# Binding a Tick Lipocalin: Work Through the Swaps

The target is a lipocalin from the tick genus Rhipicephalus, a member of a family of barrel-shaped proteins. The chosen site poses a mixed chemical problem. Its strands offer nonpolar and aromatic side chains that favor burial against greasy partners, but polar groups sit among them, and the surrounding loops add more polar groups and a positive charge. A binder has to cover the first kind of surface without leaving the second unsatisfied.

Everything below, structures and binding effects alike, is computed; nothing has been measured.

Target sequence: MHHCLTAVLLLVGCAFAQVAESNQLFDALNTNETIWVLRRSFERNTTCVSNKMVFLNKTDYQFNHTFINGTSWQLQNLYARLGVNGSKPYMNVSSQQGTTGIKYTLEFWNDTVKCGVLSFWMQAQNKCEMHAWESHINTTSTECEKKYNETCKGQSYAVYSSSCMKDAEKSN

The starting binder is a 75-residue minibinder: QYKNVNGNEPTMEELIKLADLEEEIKELEEEAGGEFAEELKELKEEIEKVYKGEKKDIEKIKKKLKKLKRKRRRR

Predicted starting complex, target first:
Amino acid sequence: MHHCLTAVLLLVGCAFAQVAESNQLFDALNTNETIWVLRRSFERNTTCVSNKMVFLNKTDYQFNHTFINGTSWQLQNLYARLGVNGSKPYMNVSSQQGTTGIKYTLEFWNDTVKCGVLSFWMQAQNKCEMHAWESHINTTSTECEKKYNETCKGQSYAVYSSSCMKDAEKSN
Amino acid sequence: QYKNVNGNEPTMEELIKLADLEEEIKELEEEAGGEFAEELKELKEEIEKVYKGEKKDIEKIKKKLKKLKRKRRRR
């Protein structure tokens, strides 16, 4: 979304002083809150999947990826290189700087309700996830649900449940 | 209750490593012009087993691929 400076709007409009286009993925990641994966378009045994920022700037994201695999919590420190291709921001998620990893594309983000849809290719299939900030996990908007259904083929599998927060607090 | 302490399904870090290996295999296939076709087919099959949780040792696959790259350089 472009913002016009107030003084420019009063005179002529937006054309004279455009702020650099914001990266919606940067905005989606720019929180100290835990970001939960609510749903996947594909089935995996991992549940209670979340990401927590360690470092973020306009091009680089380092995060703690936490999940239950079977009966135990696991944590992996991961890295992502942010970019924009046309109108869609993306991140190349890797285990260390300098490798390509898996490209996640932001398909939709609603900054009011703090939820979005990401897609990626793996094993020759398009796969999707719905993510939300922790403070908004119980307020999934109709728009996010609609965008998820439009973007993601296949079934919807829940990844988050209310027990995830109880278990995470106990492990600390 | 039974639990799988070893975990059969790859983690996110393992999925990332598999994606990188698949890209390396694709690059070698393009550069080698068919020279290592059977060996690369076997590595792709091993990677599929890792995706399915039937195989766990990604480092063994990496070592095999590294050997093929060395072999190509020495020809």
């Amino acid at each position: 979304m472009h913002h016009c400076l107030t003084a420019v709007l009063l005179l002529v409009g937006c054309a004279f002083a455009q702020v650099a286009e914001s990266n919606q993925l940067f905005d989606a990641l720019n929180t100290n809150e835990t970001i939960w994966v609510l749903r996947r378009s594909f089935e995996r045994n991992t549940t209670c999947v979340s990401n927590k920022m360690v470092f973020l700037n306009k091009t680089d994201y380092q995060f703690n990826h936490t999940f239950i695999n079977g009966t135990s919590w696991q944590l992996q420190n991961l890295y992502a290189r942010l970019g924009v291709n046309g109108s869609k921001p993306y991140m190349n998620v890797s285990s260390q700087q300098g490798t390509t990893g898996i490209k996640y594309t932001l398909e939709f983000w609603n900054d009011t309700v703090k939820c979005g849809v990401l897609s990626f290719w793996m094993q020759a299939q398009n796969k999707c996830e719905m993510h939300a900030w922790e403070s908004h996990i119980n307020t999934t908007s109709t728009e996010c649900e609609k965008k998820y259904n439009e973007t993601c083929k296949g079934q919807s599998y829940a990844v988050y449940s209310s027990s995830c927060m109880k278990d995470a607090e106990k492990s600390n | 209750q039974y639990k799988n302490v070893n975990g059969n399904e790859p983690t996110m870090e393992e999925l990332i490593k598999l994606a990188d290996l698949e890209e390396e295999i694709k690059e070698l296939e393009e550069e080698a012009g068919g020279e290592f076709a059977e060996e690369l087919k076997e590595l792709k099959e091993e990677i599929e087993k890792v995706y399915k949780g039937e195989k766990k040792d990604i480092e063994k696959i990496k070592k095999k691929l590294k050997k093929l790259k060395r072999k190509r350089r020495r020809r």

In its modelled complex, a loop (binder residues 9 to 11) meets the target's Arg44, Asn45, Phe67 and Gln76. Helix 1 follows, laying Met12, Leu15 and Ile16 over the target's nonpolar patch, while Tyr51 on helix 2 reaches the target's Gln123. In each round, swaps are made to the best design so far, called the parent. Try to answer before reading the result.

## Round 1: E9D

Binder Glu9, in the loop before helix 1, packs on the target's Arg44 and Asn45, and its side chain hydrogen-bonds to the backbone of Asn45. The swap shortens the side chain but keeps its negative charge. Claim: the E9D variant and the parent are predicted to bind about equally. True or false?

Result: False; the variant is predicted to bind better, and it becomes the parent. Asp9 keeps the hydrogen bond to Asn45's backbone and still packs on Asn45, though no longer on Arg44. Elsewhere, binder Glu48 gains a hydrogen bond to the target's Gln123. The shorter acid probably fits this spot better.

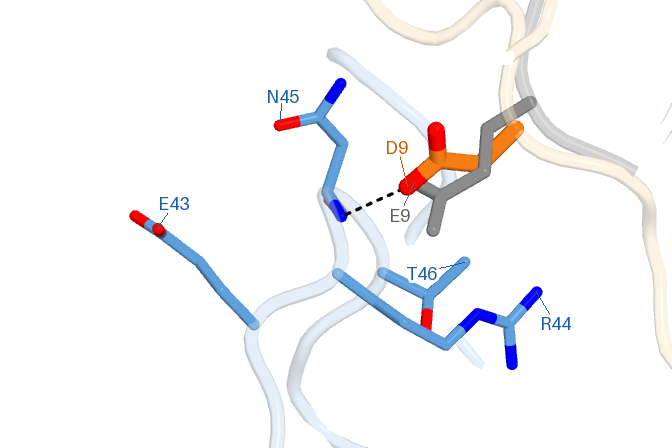
Close-up of E9D, with the old side chain in gray, the new one in orange, and the target's Glu43, Arg44, Asn45 and Thr46 in blue. In every panel, a dashed line is a polar contact in that particular model; some don't hold up in repeat predictions, and the text doesn't count them.

## Round 2: P10S + M12L

Binder Pro10, in the loop, makes a backbone hydrogen bond to the target's Arg44. Met12, on helix 1, packs on the target's His65, Leu78, Val93 and Tyr104, and its backbone hydrogen-bonds to Gln76. Classify the predicted effect of P10S + M12L on binding as increased, decreased, or unchanged.

Result: Decreased, by a large margin; the parent stays. The model cannot place this variant reliably, so there are no new contacts to read. Leucine is also nonpolar, so greasiness alone does not explain the drop, and the two swaps cannot be separated.

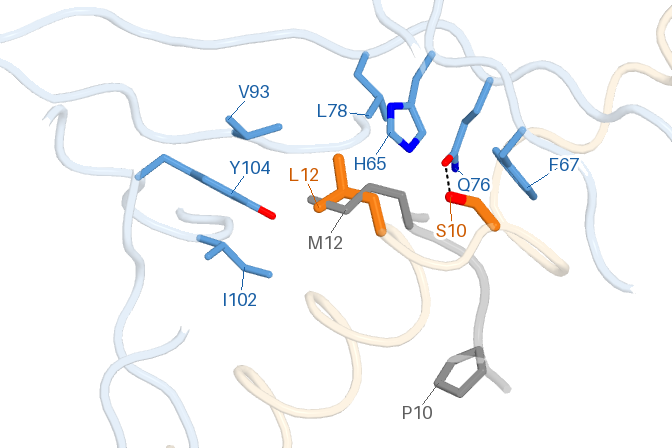
Close-up of P10S and M12L, with the target's His65, Phe67, Gln76, Leu78, Val93, Ile102 and Tyr104.

## Round 3: M12W + L15Y

Met12 is tested again, with the same contacts as before. Leu15, also on helix 1, packs on the target's Met122. Both swaps bring in larger aromatic side chains. Is M12W + L15Y a neutral change as far as predicted binding goes?

Result: No, it is predicted to be strongly detrimental, and the parent stays. The binding pose is again too uncertain to interpret. Extra bulk may be hard to fit here, but the pair does not show which swap matters.

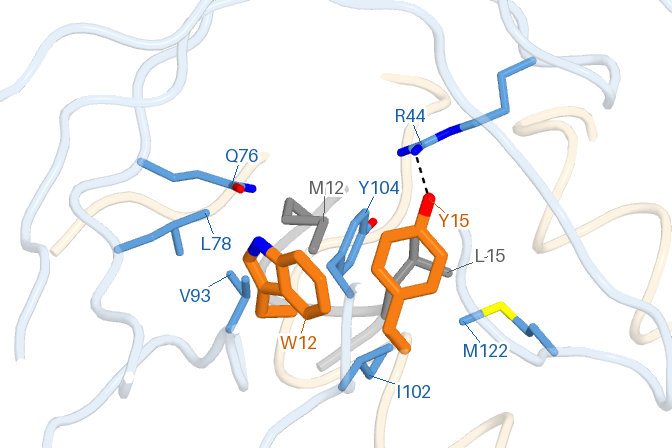
Close-up of M12W and L15Y, with the target's Arg44, Gln76, Leu78, Val93, Ile102, Tyr104 and Met122.

## Round 4: T11N + Y51N

Binder Thr11, in the loop, packs on the target's Phe67 and hydrogen-bonds to Gln76. Tyr51, on helix 2, packs on the target's Met122 and Gln123. Claim: the T11N + Y51N variant and the parent are predicted to bind about equally. True or false?

Result: False; the variant is predicted to bind far worse, and the parent stays. Asn11 keeps both of the old contacts. Asn51 keeps Gln123, adding a backbone hydrogen bond to it, but loses Met122. Hydrogen bonds from Met12 to Gln76 and from Glu48 to Gln123 also vanish. Small, polar asparagine is probably a poor cover for Met122, though the joint test leaves this open.

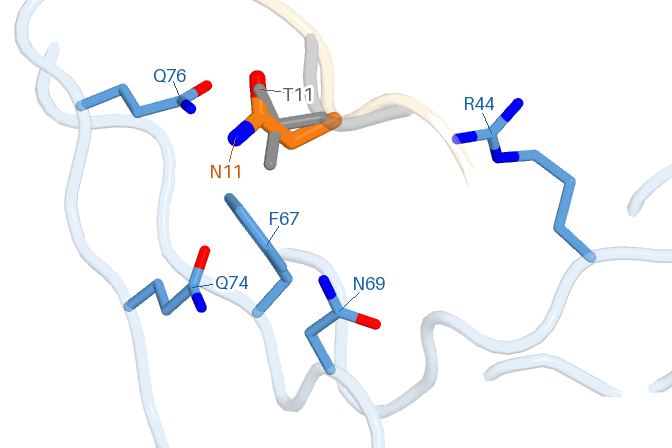
Close-up of T11N, with the target's Arg44, Phe67, Asn69, Gln74 and Gln76.

## Round 5: D9K

Asp9 now holds the loop position, with its side chain hydrogen-bonded to the backbone of the target's Asn45. The swap reverses its charge. Classify the predicted effect of D9K on binding as increased, decreased, or unchanged.

Result: Decreased, and heavily; the parent stays. No trustworthy pose emerges. A likely reason is charge: lysine would put a second positive group near the target's Arg44.

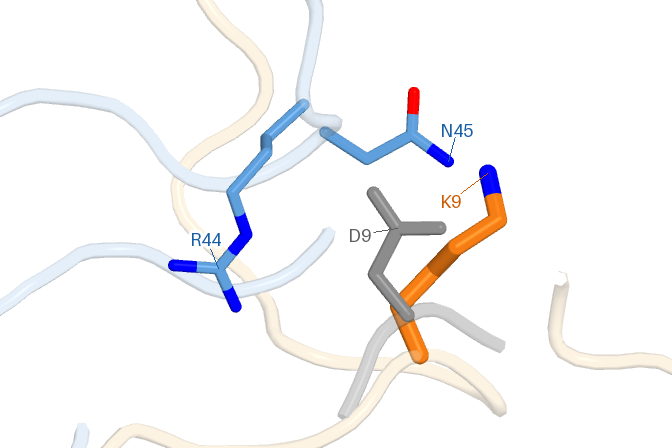
Close-up of D9K, the variant laid onto the earlier design's pose, with the target's Arg44 and Asn45.

## Round 6: M12R

Here Met12 changes alone, so the test is clean. The parent's methionine still packs on the target's His65, Leu78, Val93 and Tyr104. Is M12R a neutral change as far as predicted binding goes?

Result: No, it is predicted to be severely detrimental, and the parent stays. The variant's placement cannot be relied on. Arginine's charge is probably costly to bury against such a nonpolar surface.

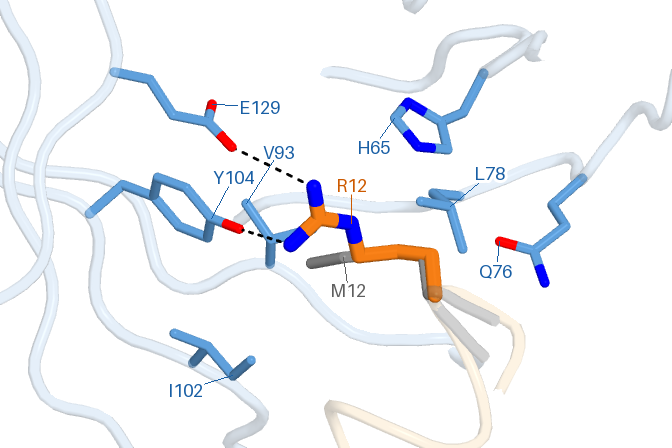
Close-up of M12R, with the target's His65, Gln76, Leu78, Val93, Ile102, Tyr104 and Glu129.

## Round 7: K3R + D20L

Binder Lys3, in the loop, has no steady contact with the target. Asp20, on helix 1, uses its side chain to hydrogen-bond to the backbone of the target's Gly101. Claim: the K3R + D20L variant and the parent are predicted to bind about equally. True or false?

Result: False; the variant is predicted to bind better, and it becomes the parent. Arg3 still has no steady contact. Leu20 gives up the hydrogen bond but packs on the target's Thr100. Asp9 gains a backbone hydrogen bond to Asn69, Thr11 packs on Gln76, and Met12 reaches Ile102. Leucine's nonpolar packing may help, but the pair leaves the credit undivided.

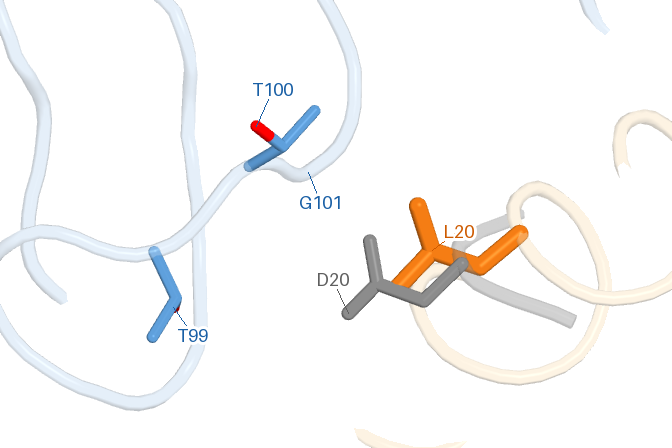
Close-up of D20L, with the target's Thr99, Thr100 and Gly101.

## Round 8: R3Y + L20R

The same two positions change again. Arg3 has no steady contact, and Leu20 packs on the target's Thr100. Classify the predicted effect of R3Y + L20R on binding as increased, decreased, or unchanged.

Result: Decreased; the parent stays. Tyr3 finds no steady partner either, Arg20 only grazes Thr100, and Thr11 stops packing on Gln76. The weaker contact at position 20 may contribute, but the swaps are not tested apart.

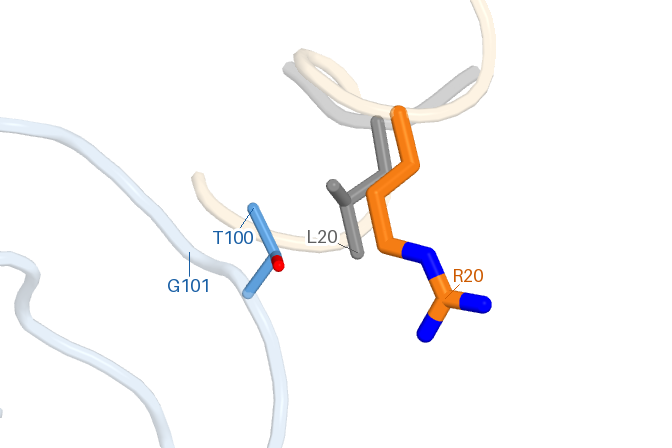
Close-up of L20R, with the target's Thr100 and Gly101.

## Round 9: D9Q

In the current parent, Asp9 forms a salt bridge with the target's Arg44, hydrogen-bonds to both the side chain and backbone of Asn45, and makes a backbone hydrogen bond to Asn69. The swap removes the charge but leaves a polar side chain. Is D9Q a neutral change as far as predicted binding goes?

Result: No, it is predicted to be detrimental, and the parent stays. Gln9 packs on Asn45, Thr46 and Asn69 and keeps the backbone bond to Asn69, but the salt bridge and both bonds to Asn45 are gone. Without a negative charge, glutamine cannot pair with Arg44 in the same way, which probably explains the loss.

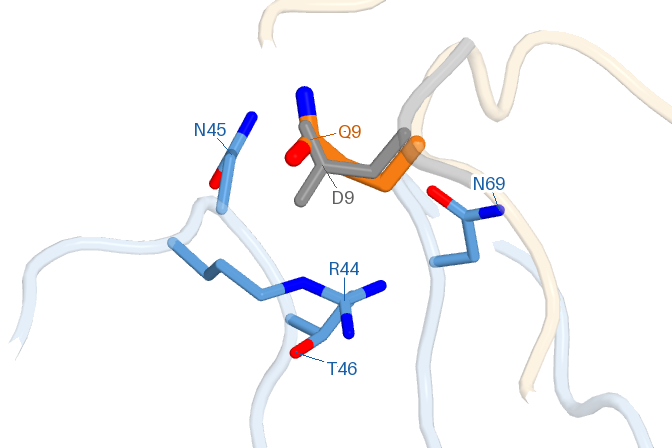
Close-up of D9Q, with the target's Arg44, Asn45, Thr46 and Asn69.

## Round 10: E13A + Y51R

Binder Glu13, on helix 1, packs on the target's Gln76 and Ser95, and its backbone hydrogen-bonds to Gln76. Tyr51 packs on the target's Met122 and Gln123. Claim: the E13A + Y51R variant and the parent are predicted to bind about equally. True or false?

Result: False; the variant is predicted to bind far worse, and the parent stays. With no dependable pose, the cause stays hidden. One swap trims a side chain and the other trades an aromatic ring for a charge; either could hurt.

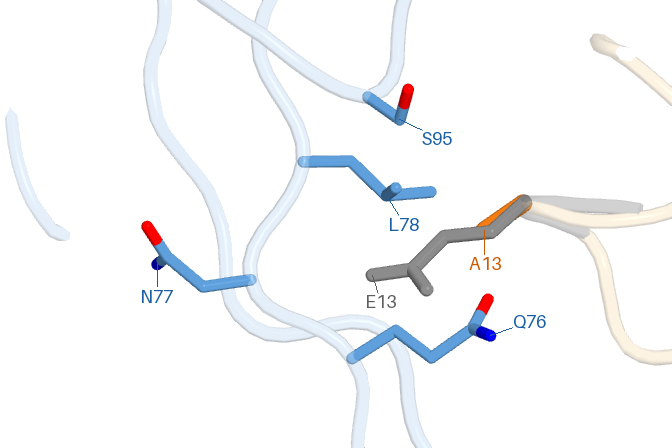
Close-up of E13A, with the target's Gln76, Asn77, Leu78 and Ser95.

## Round 11: N6S + L15G

Binder Asn6, in the loop, only brushes the target's Asn69 and Gly70. Leu15 packs on the target's Met122. Classify the predicted effect of N6S + L15G on binding as increased, decreased, or unchanged.

Result: Decreased, by a wide margin; the parent stays. The model settles on no convincing pose. Glycine has no side chain to cover Met122 and tends to loosen helices, so L15G is a plausible culprit, but not an isolated one.

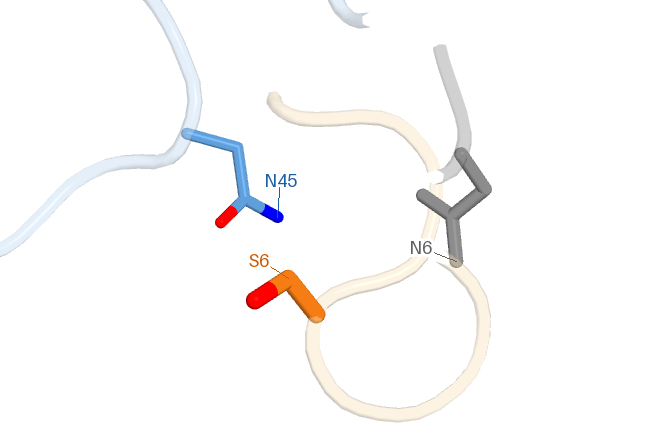
Close-up of N6S, the variant laid onto the earlier design's pose, with the target's Asn45.

## Round 12: I16V + A19L

Both positions are on helix 1. Ile16 packs on the target's Ser94 and Ile102, and Ala19 packs on Ile102. One swap trims a side chain and the other enlarges one. Is I16V + A19L a neutral change as far as predicted binding goes?

Result: No, it is predicted to be strongly detrimental, and the parent stays. Val16 packs on Thr100, Gly101 and Ile102, while Leu19 makes only slight contact with Gly101, Ile102 and Trp121. Thr11 loses Phe67 and Gln76, and Met12 loses His65. The larger leucine may disturb the fit, though the pair cannot prove it.

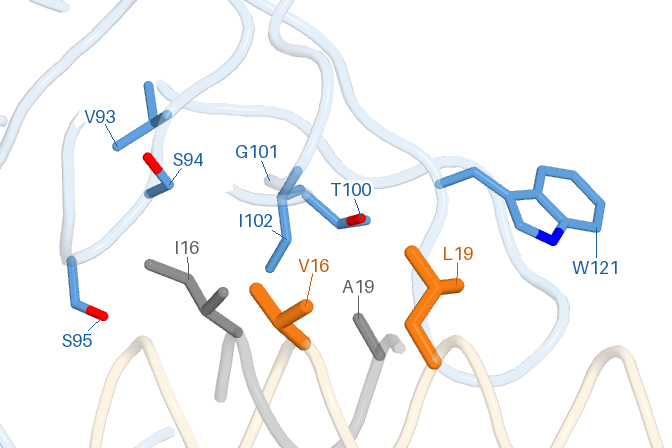
Close-up of I16V and A19L, with the target's Val93, Ser94, Ser95, Thr100, Gly101, Ile102 and Trp121.

## Round 13: G7H + E22Y

Binder Gly7, in the loop, lightly touches the target's Asn69 and Gly70. Glu22, on helix 1, lightly touches Gln123. Both swaps add a ring. Claim: the G7H + E22Y variant and the parent are predicted to bind about equally. True or false?

Result: False; the variant is predicted to bind far worse, and the parent stays. Its pose is unresolved, and the parent's faint contacts do not explain so large a drop.

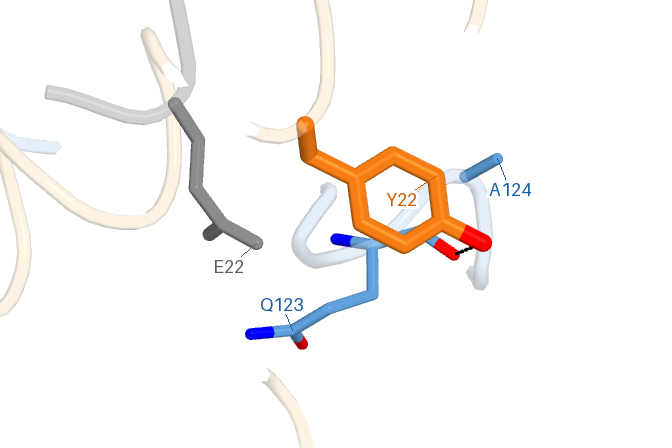
Close-up of E22Y, with the target's Gln123 and Ala124.

## Round 14: N6T + Y51T

Asn6 still only brushes the target's Asn69 and Gly70, and Tyr51 packs on Met122 and Gln123. Classify the predicted effect of N6T + Y51T on binding as increased, decreased, or unchanged.

Result: Decreased; the parent stays. Thr6 just touches Gly70. Thr51 keeps Gln123 but loses Met122. Glu22 gains packing on Gln123 and a hydrogen bond to its backbone, while Glu48 loses its own bond to that residue. Threonine is probably too small to replace tyrosine's cover, with the usual caution about a paired test.

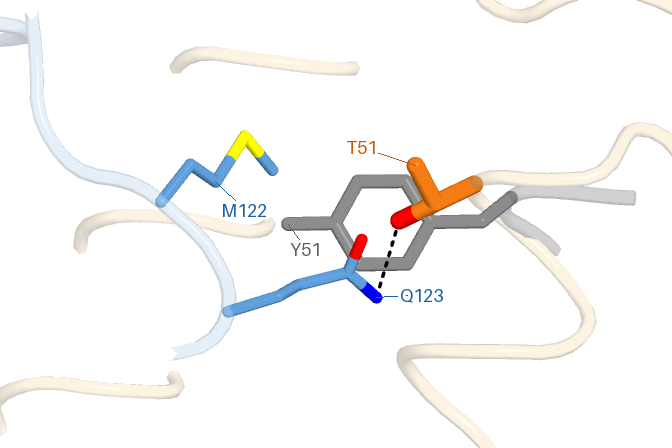
Close-up of Y51T, with the target's Met122 and Gln123.

## Round 15: D9E + L15M

Asp9 holds its salt bridge with the target's Arg44 and its hydrogen bonds to Asn45 and Asn69. Leu15 packs on Met122. Both swaps keep the general character of the side chain. Is D9E + L15M a neutral change as far as predicted binding goes?

Result: No, it is predicted to be highly detrimental, and the parent stays. Glu9 keeps the salt bridge but loses the bond to Asn45's side chain. Met15 packs on Arg44 and Met122. Thr11 no longer packs on Gln76, nor Met12 on Ile102. These modest changes do not fully explain the size of the drop.

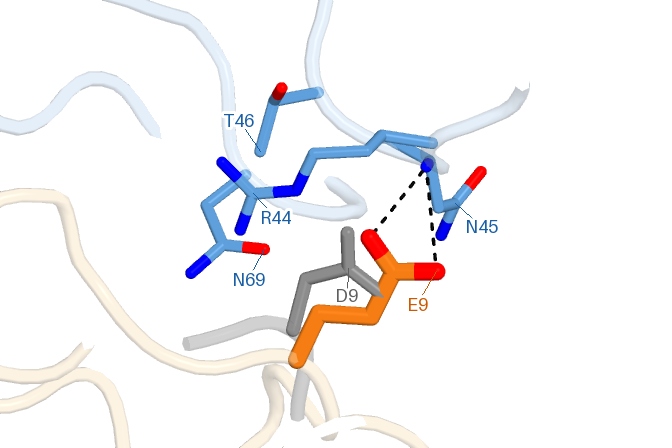
Close-up of D9E, with the target's Arg44, Asn45, Thr46 and Asn69.

## Round 16: E13K + E23R

Glu13 packs on the target's Gln76 and Ser95, with a backbone hydrogen bond to Gln76. Glu23, further along helix 1, has no steady contact. Both swaps turn a negative charge positive. Claim: the E13K + E23R variant and the parent are predicted to bind about equally. True or false?

Result: False; the variant is predicted to bind better, and it becomes the parent. Lys13 keeps the old contacts and adds packing on Leu78. Arg23's side chain hydrogen-bonds to the backbone of Gly101, while Met12 loses Ile102. The new contacts may help, but the two swaps share the credit.

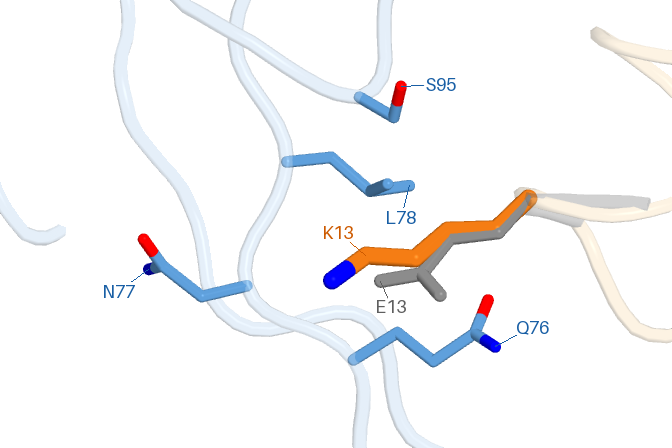
Close-up of E13K, with the target's Gln76, Asn77, Leu78 and Ser95.

## The design that emerges

The overall best is the round 16 variant, which carries K3R, E9D, E13K, D20L and E23R. It is predicted to bind far better than the starting design, with a confidently modelled interface.

Final binder sequence: QYRNVNGNDPTMKELIKLALLEREIKELEEEAGGEFAEELKELKEEIEKVYKGEKKDIEKIKKKLKKLKRKRRRR

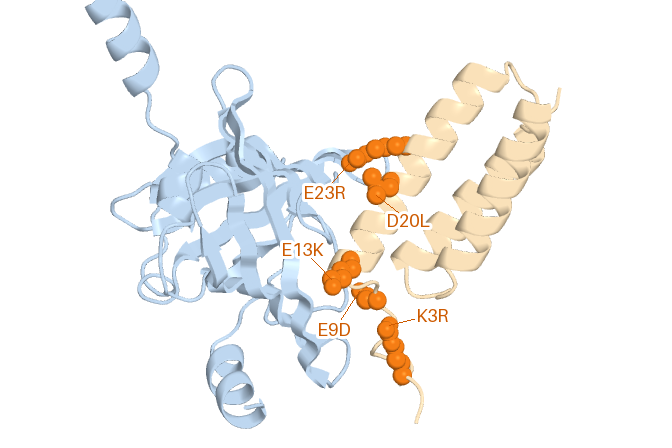
The whole final complex, with the target in pale blue, the binder in pale orange, and side chains that differ from the start shown as orange spheres.

## What this target wants from a binder

The predictions favor a short, negatively charged side chain at binder position 9, facing the target's Arg44 and Asn45. Aspartate outdoes glutamate when tested alone, and neutral glutamine and positive lysine both lose ground.

At position 12, they favor methionine against His65, Leu78 and Tyr104. Arginine fails there on its own; leucine and tryptophan fail only alongside other swaps, so the case against them is weaker. Leu15, Ile16 and Ala19 continue this nonpolar face, and every combination that alters them is predicted to do much worse, though none singles out one position.

Tyr51 looks worth keeping as a broad cover for Met122 and Gln123. Asparagine, arginine and threonine all accompany losses there, but always with a second swap. Thr11, which serves both Phe67 and Gln76, is likewise best left alone until tested by itself.

Around the edge, the favored design has Lys13 near Gln76, Leu78 and Ser95, Leu20 near Thr100, and Arg23 at the backbone of Gly101. These gains come from pairs, so each residue's share is unknown. The safest course is to keep the acid at 9 and the nonpolar helix face, avoid burying charge at 12, and test the edge positions one at a time.